Target, NADH dehydrogenase from Rhodobacterales: MKRVLIPLLVSLATASVAETSLRDEKQINDGLIAVAVADAIRKNCGDISPRYFRAISYMSSLKRQAGKLGYSAAEIKEFVGNDTDKARVAAAAQEYLVGHGVSAGDSASYCAAGRGEIAAGSTSGRLLRAK

Starting nanobody (VHH), numbered sequentially along the chain: QVQLQESGGGLVQAGSSLRLACAATGSILSSLYIGWYRQAPGKQRGMVAIIITSGDTLYADSVKGRFTISRDNAKNTVYLQMNSLKPEDTATYYCHAEDAEDGDWSPDPPSYWGQGTQVTVSS

This is the structural model for those sequences.
Amino acid sequence: MKRVLIPLLVSLATASVAETSLRDEKQINDGLIAVAVADAIRKNCGDISPRYFRAISYMSSLKRQAGKLGYSAAEIKEFVGNDTDKARVAAAAQEYLVGHGVSAGDSASYCAAGRGEIAAGSTSGRLLRAK
Amino acid sequence: QVQLQESGGGLVQAGSSLRLACAATGSILSSLYIGWYRQAPGKQRGMVAIIITSGDTLYADSVKGRFTISRDNAKNTVYLQMNSLKPEDTATYYCHAEDAEDGDWSPDPPSYWGQGTQVTVSS
Repeated sequence: MKRVLIPLLVSLATASVAETSLRDEKQINDGLIAVAVADAIRKNCGDISPRYFRAISYMSSLKRQAGKLGYSAAEIKEFVGNDTDKARVAAAAQEYLVGHGVSAGDSASYCAAGRGEIAAGSTSGRLLRAK
Repeated sequence: QVQLQESGGGLVQAGSSLRLACAATGSILSSLYIGWYRQAPGKQRGMVAIIITSGDTLYADSVKGRFTISRDNAKNTVYLQMNSLKPEDTATYYCHAEDAEDGDWSPDPPSYWGQGTQVTVSS
């Protein structure tokens, strides 16, 4: 009598793929951090304004990238609405700004960082415009 | 040449609703990035709501849950439904459009402004 050799190994090959989360997708999270950096600059520097159409278009492109990586609309919605993930992204953005000379409560330091981002043509800088 | 015409402004009491319309000539609105901006006397013009060609939207925090931007392609018109109006919503409301492709980081694309429609909310 043959033992049932379930092609268990085929199932195990798929099961051995580590579960991935949007939290682990470096390109997606780096993009969200760049948006958060721009948002912090525009909120703290009156001489720099956001490029709103670019910002929403860029955020839409990040959603499309997540879809191409295999994440469902429900997974993307859960991730962007998750308070823990939002806080993590905001903290990373602040760490980036501190590394670029920003001091909390110092509007001039935010303006200097923002002008640097614009001049460098960074992802954050391309979402901003000097007044 | 794209031309934008706002309508639907007026004087209303707090808690009322209004629907603004932005009609275009010279282009199809569904191919444009469309936004509503507002400016109160002595204030800078600020973003209220935007809709891009994919249908994605963005709202200012002060209007989330109260205002809705929508597009009617058959009428070539973008609307701003404004519910639960507050005196702080008093401003001239402007329709704004940009002729840009999604994800394109090109230099400043052509942009257009309407002449504005007044919304006044009394307490």

The site was a mostly helical surface of the target, where hydrophobic Tyr52, Phe53 and Ile56 lay among polar and basic residues such as Arg54, Ser57 and Ser60. The starting nanobody met the target with all three CDRs and with framework residues Gln44 and Met47. All structures and binding outcomes here were computed, not measured.

The mutant changing serine 106 to asparagine, in CDR3, looked like a wash in the prediction. Both residues hydrogen-bonded to target Arg54 through the backbone, which may be why the side chain mattered little. Binder Gly103 lost its backbone hydrogen bond to target Ser57 at no evident cost, and the starting design remained the current lead.

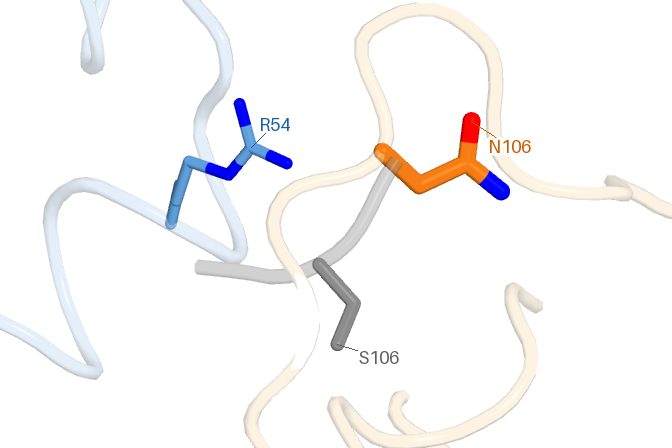
Serine 106 to asparagine beside target Arg54, with the old side chain gray, the new one orange and target residues blue. Only one of the repeated predictions is pictured each time, with dashes for its possible hydrogen bonds; some don't hold up in repeat predictions, and the text doesn't count them.

Grafting aspartate 56 to arginine onto the current lead greatly loosened its predicted grip. The CDR2 aspartate had rested against target Ile56 and hydrogen-bonded to target Ser60, whereas the mutant could not be placed reliably. A long, positive side chain probably fitted poorly so close to target Lys63.

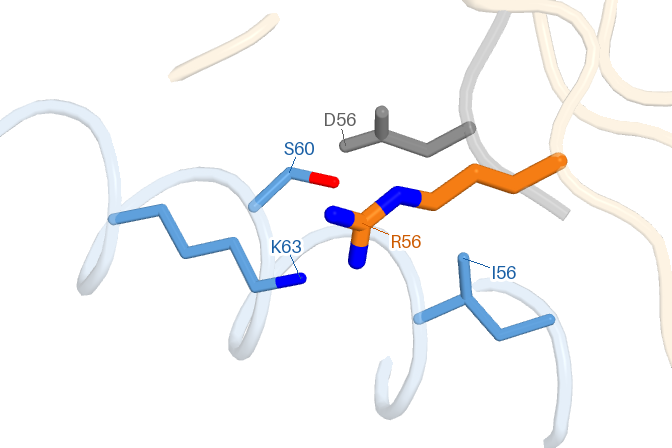
Aspartate 56 to arginine, with target Ile56, Ser60 and Lys63.

When leucine 58 was changed to isoleucine in CDR2, modelled binding weakened. Either side chain lay against target Ile56. Binder Gly103 lost its bond to target Ser57, but that had been harmless earlier, so the contacts did not explain the decline.

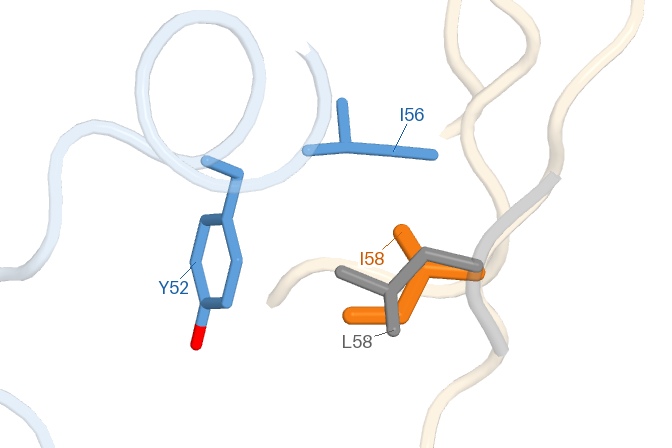
Leucine 58 to isoleucine, with target Tyr52 and Ile56.

Predicted affinity for aspartate 102 to isoleucine, in CDR3, was essentially unaltered. The aspartate had grazed target Ser57 and Arg64, while the isoleucine found no lasting contact. Binder Gly103 switched its backbone bond from target Ser57 to Arg54, binder Asp104 gained hydrogen bonds to both, and binder Trp105 left target Tyr58 and Arg126. These gains and losses may have cancelled, and the replacement was not kept.

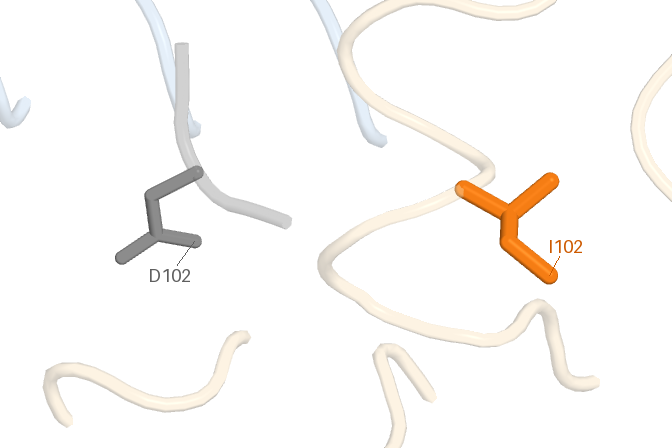
Aspartate 102 to isoleucine, with the old binder laid onto the new pose.

The isoleucine 50 to tyrosine mutant looked like a large step backward in the model. This CDR2 isoleucine had nestled against target Tyr52, Phe53 and Ile56, and with tyrosine no trustworthy binding arrangement emerged. The bulkier ring and its hydroxyl probably could not fit that hydrophobic patch.

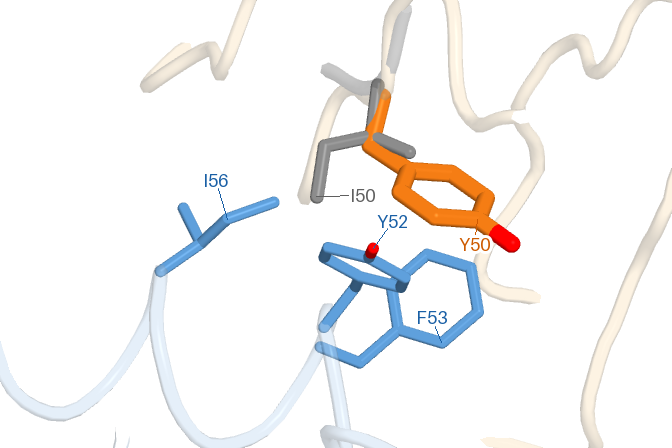
Isoleucine 50 to tyrosine, with target Tyr52, Phe53 and Ile56.

Changing glycine 35 to aspartate in CDR1 loosened the computed grip. Glycine had only brushed target Phe53, whereas aspartate pressed against it. Binder Ser54 gained a hydrogen bond to target Ser60, and binder Gly103 lost its bond to target Ser57. The cost of burying a charge against an aromatic ring may have outweighed the added contact.

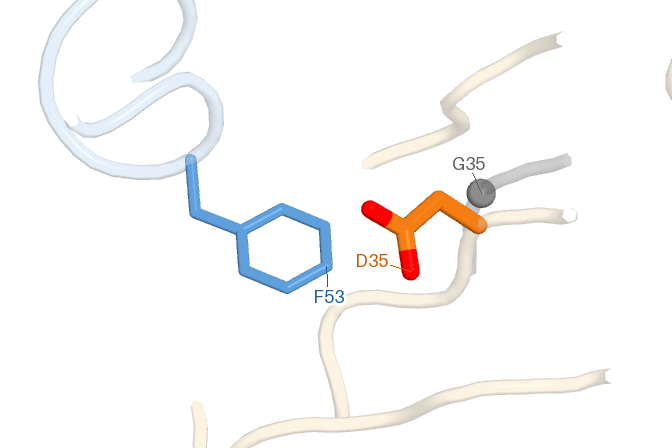
Glycine 35 to aspartate, with target Phe53.

When glutamate 101 was changed to proline in CDR3, predicted binding strengthened, and this mutant became the current lead. Neither residue held a stable contact with the target, and the only other change was the loss of the bond from binder Gly103 to target Ser57. Proline may have stiffened the loop in a useful shape, but the contacts themselves offered no explanation.

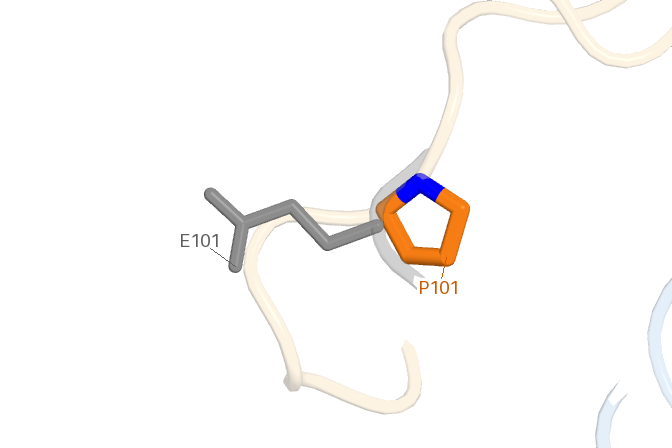
Glutamate 101 to proline in the binder.

Expected affinity for proline 107 to glutamate, also in CDR3, was improved, and the replacement joined Pro101 in the current lead. Like the proline, the glutamate only skimmed target Arg54. Its neighbours changed instead: binder Asp108 gained a salt bridge to that arginine, while binder Ser106 lost its backbone bond to it. Removing the proline plausibly freed the backbone to bring Asp108 into position.

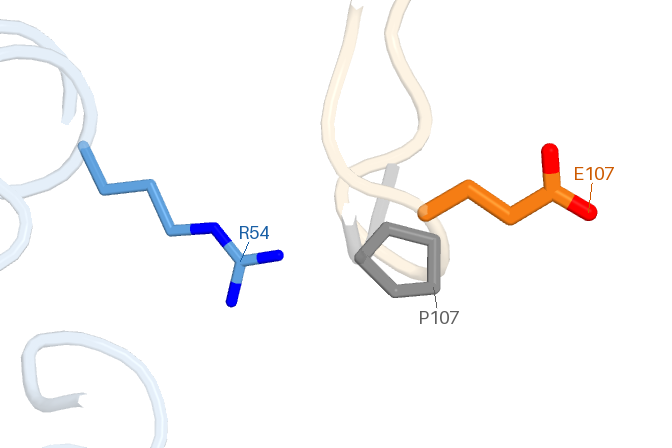
Proline 107 to glutamate, with target Arg54.

On this new background, serine 106 to asparagine looked like a draw in the prediction and was not kept. The serine no longer had a steady partner, and asparagine reached only the fringes of target Arg54 and Arg126, apparently too lightly to matter.

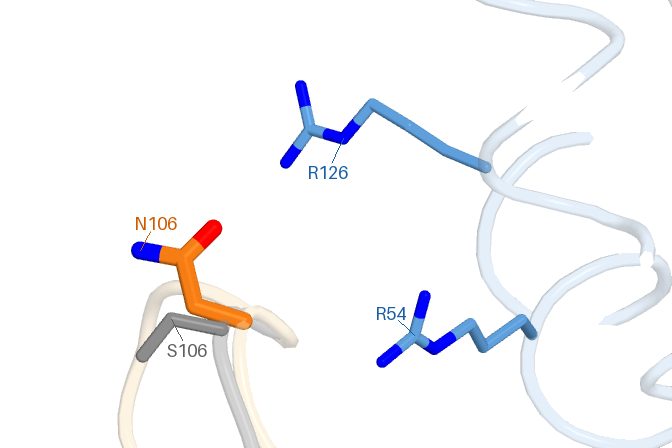
Serine 106 to asparagine, with target Arg54 and Arg126.

Grafting tyrosine 33 to asparagine onto the current lead loosened its modelled grip. The CDR1 tyrosine had lain against target Phe53 and Ser57 and hydrogen-bonded to the latter. Asparagine kept only the Phe53 contact, and binder Leu58 came away from target Ile56. A small amide probably covered this surface less well than a ring.

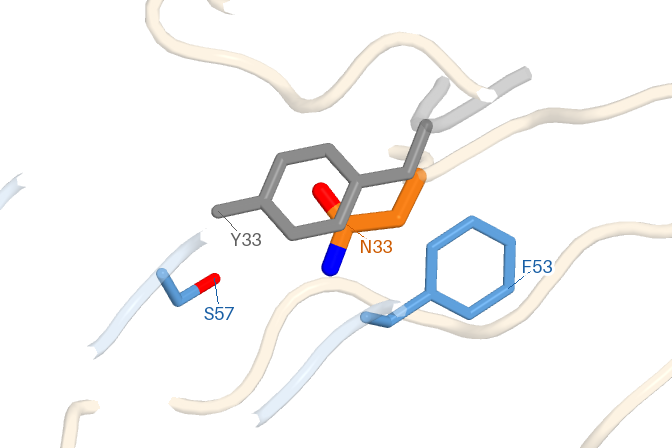
Tyrosine 33 to asparagine, with target Phe53 and Ser57.

When glutamate 107 was changed to alanine, predicted binding held about level, and the current lead kept its glutamate. Both residues only grazed target Arg54. This suggested that the earlier gain owed more to losing proline than to adding a negative charge.

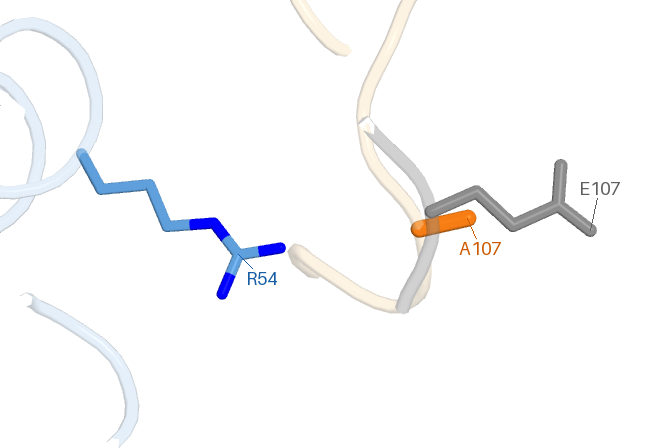
Glutamate 107 to alanine, with target Arg54.

Computed affinity for tyrosine 33 to phenylalanine was about the same, and tyrosine stayed. Phenylalanine still sat against target Phe53 but gave up both the packing and the hydrogen bond with target Ser57. The ring therefore seemed to matter more than the hydroxyl.

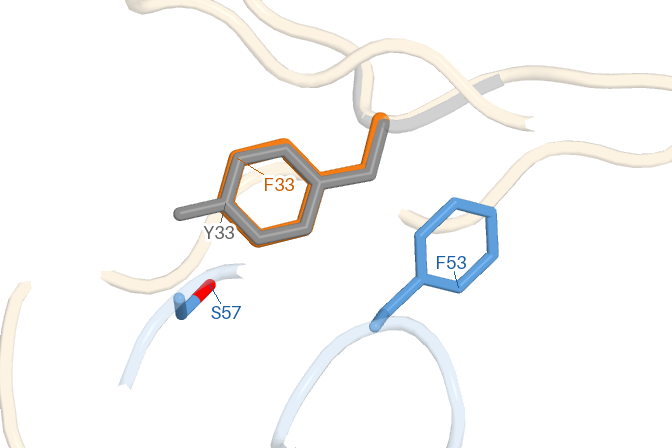
Tyrosine 33 to phenylalanine, with target Phe53 and Ser57.

The serine 106 to glycine mutant looked like a wash in the model and was not carried forward. Glycine restored the backbone hydrogen bond to target Arg54 that serine had lost, without evident benefit. Serine, asparagine and glycine all appeared to serve equally here.

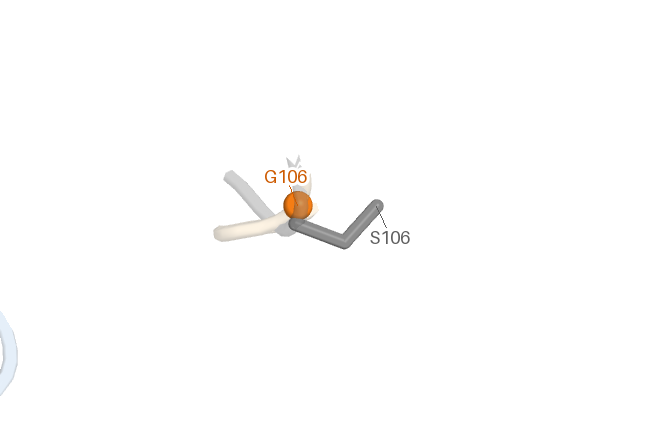
Serine 106 to glycine in the binder.

Changing aspartate 108 to proline in CDR3 sharply loosened the predicted grip. The aspartate had formed salt bridges with target Arg51, Arg54 and Arg129, and proline made no sustained contact. The lost charge pairing was the likely cause, though proline could also have distorted the loop.

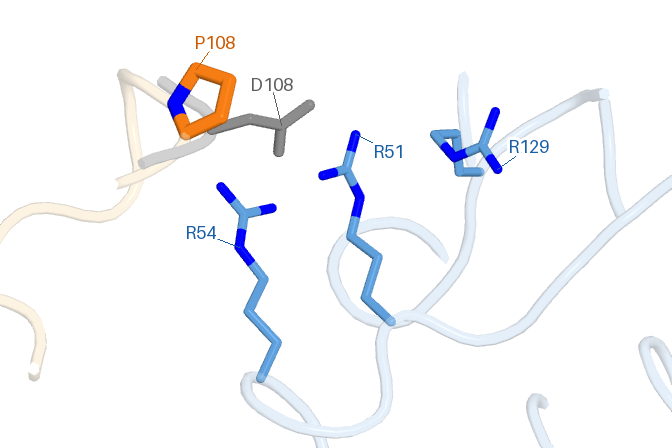
Aspartate 108 to proline, with target Arg51, Arg54 and Arg129.

When glutamate 107 was changed to methionine, modelled binding weakened. Contact with target Arg54 was marginal before and after, so it did not account for the result. Since alanine had been tolerated, lost charge alone was an unlikely cause, and a long hydrophobic side chain may simply have suited this polar spot poorly.

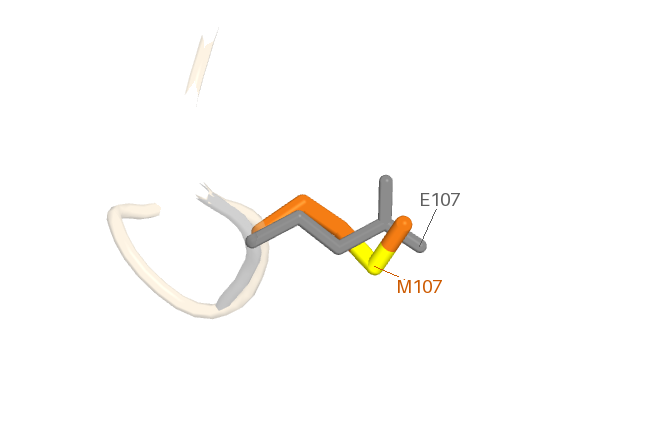
Glutamate 107 to methionine in the binder.

Predicted affinity for aspartate 108 to glycine was severely compromised. The salt bridges to target Arg51, Arg54 and Arg129 vanished, and glycine formed nothing stable in their place. Flexible glycine and rigid proline had both fared badly, which pointed to the missing carboxylate as the common cause.

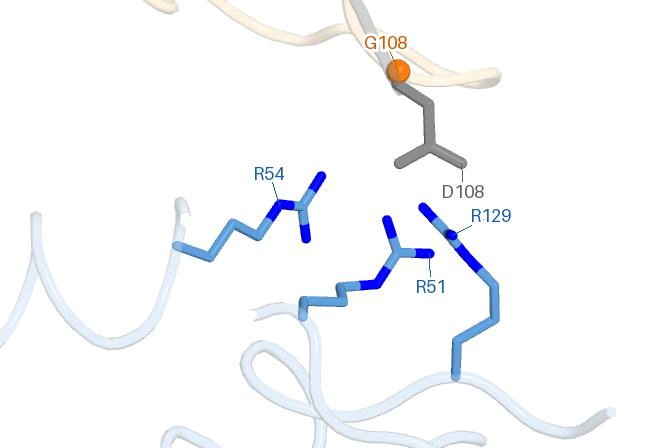
Aspartate 108 to glycine, with target Arg51, Arg54 and Arg129.

The tyrosine 33 to aspartate mutant looked like a step backward in the prediction. Aspartate still touched target Phe53 but no longer Ser57. Binder Ile52 gained contact with target Phe53, while binder Asp56 lost a salt bridge to target Lys63. Phenylalanine had shed the same serine contacts harmlessly, so the missing ring was the likelier cause, as with asparagine.

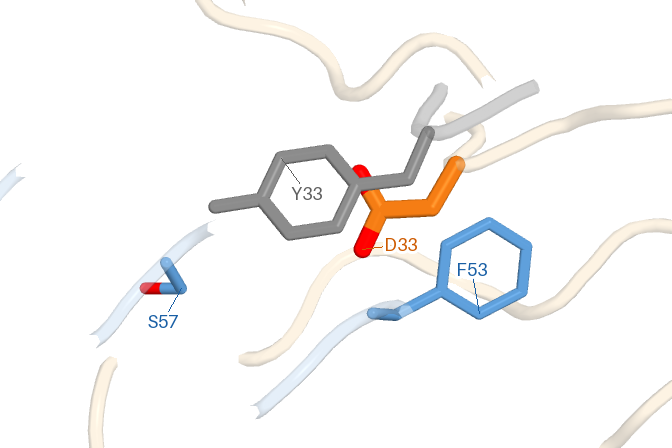
Tyrosine 33 to aspartate, with target Phe53 and Ser57.

The best design overall carried glutamate 101 to proline and proline 107 to glutamate. It was predicted to bind better than the starting nanobody, with moderate confidence in the modelled interface.

Final sequence: QVQLQESGGGLVQAGSSLRLACAATGSILSSLYIGWYRQAPGKQRGMVAIIITSGDTLYADSVKGRFTISRDNAKNTVYLQMNSLKPEDTATYYCHAEDAPDGDWSEDPPSYWGQGTQVTVSS

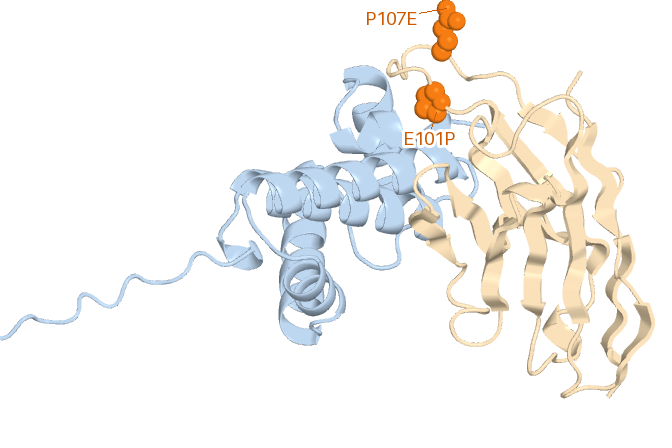
The whole final complex, with the target pale blue, the binder pale orange and the side chains that differ from the start as orange spheres.

The predictions favored a binder that paired a snug hydrophobic patch with well-placed acidic residues. Binder Ile50 covered target Tyr52, Phe53 and Ile56, supported by binder Met47, Ile52, Leu58, His96 and Glu98, and an aromatic ring at binder position 33, either tyrosine or phenylalanine, suited target Phe53. Binder Asp56 met target Ser60 and Lys63, and binder Asp108 engaged the target's cluster of Arg51, Arg54 and Arg129. Elsewhere in CDR3, the predictions preferred proline at 101 and glutamate or alanine at 107, and were indifferent to the replacements tried at 102 and 106. They argued most strongly against removing the binder's Asp108 or placing arginine at 56 or tyrosine at 50. They also disfavored small polar residues at 33, aspartate at 35, isoleucine at 58 and methionine at 107.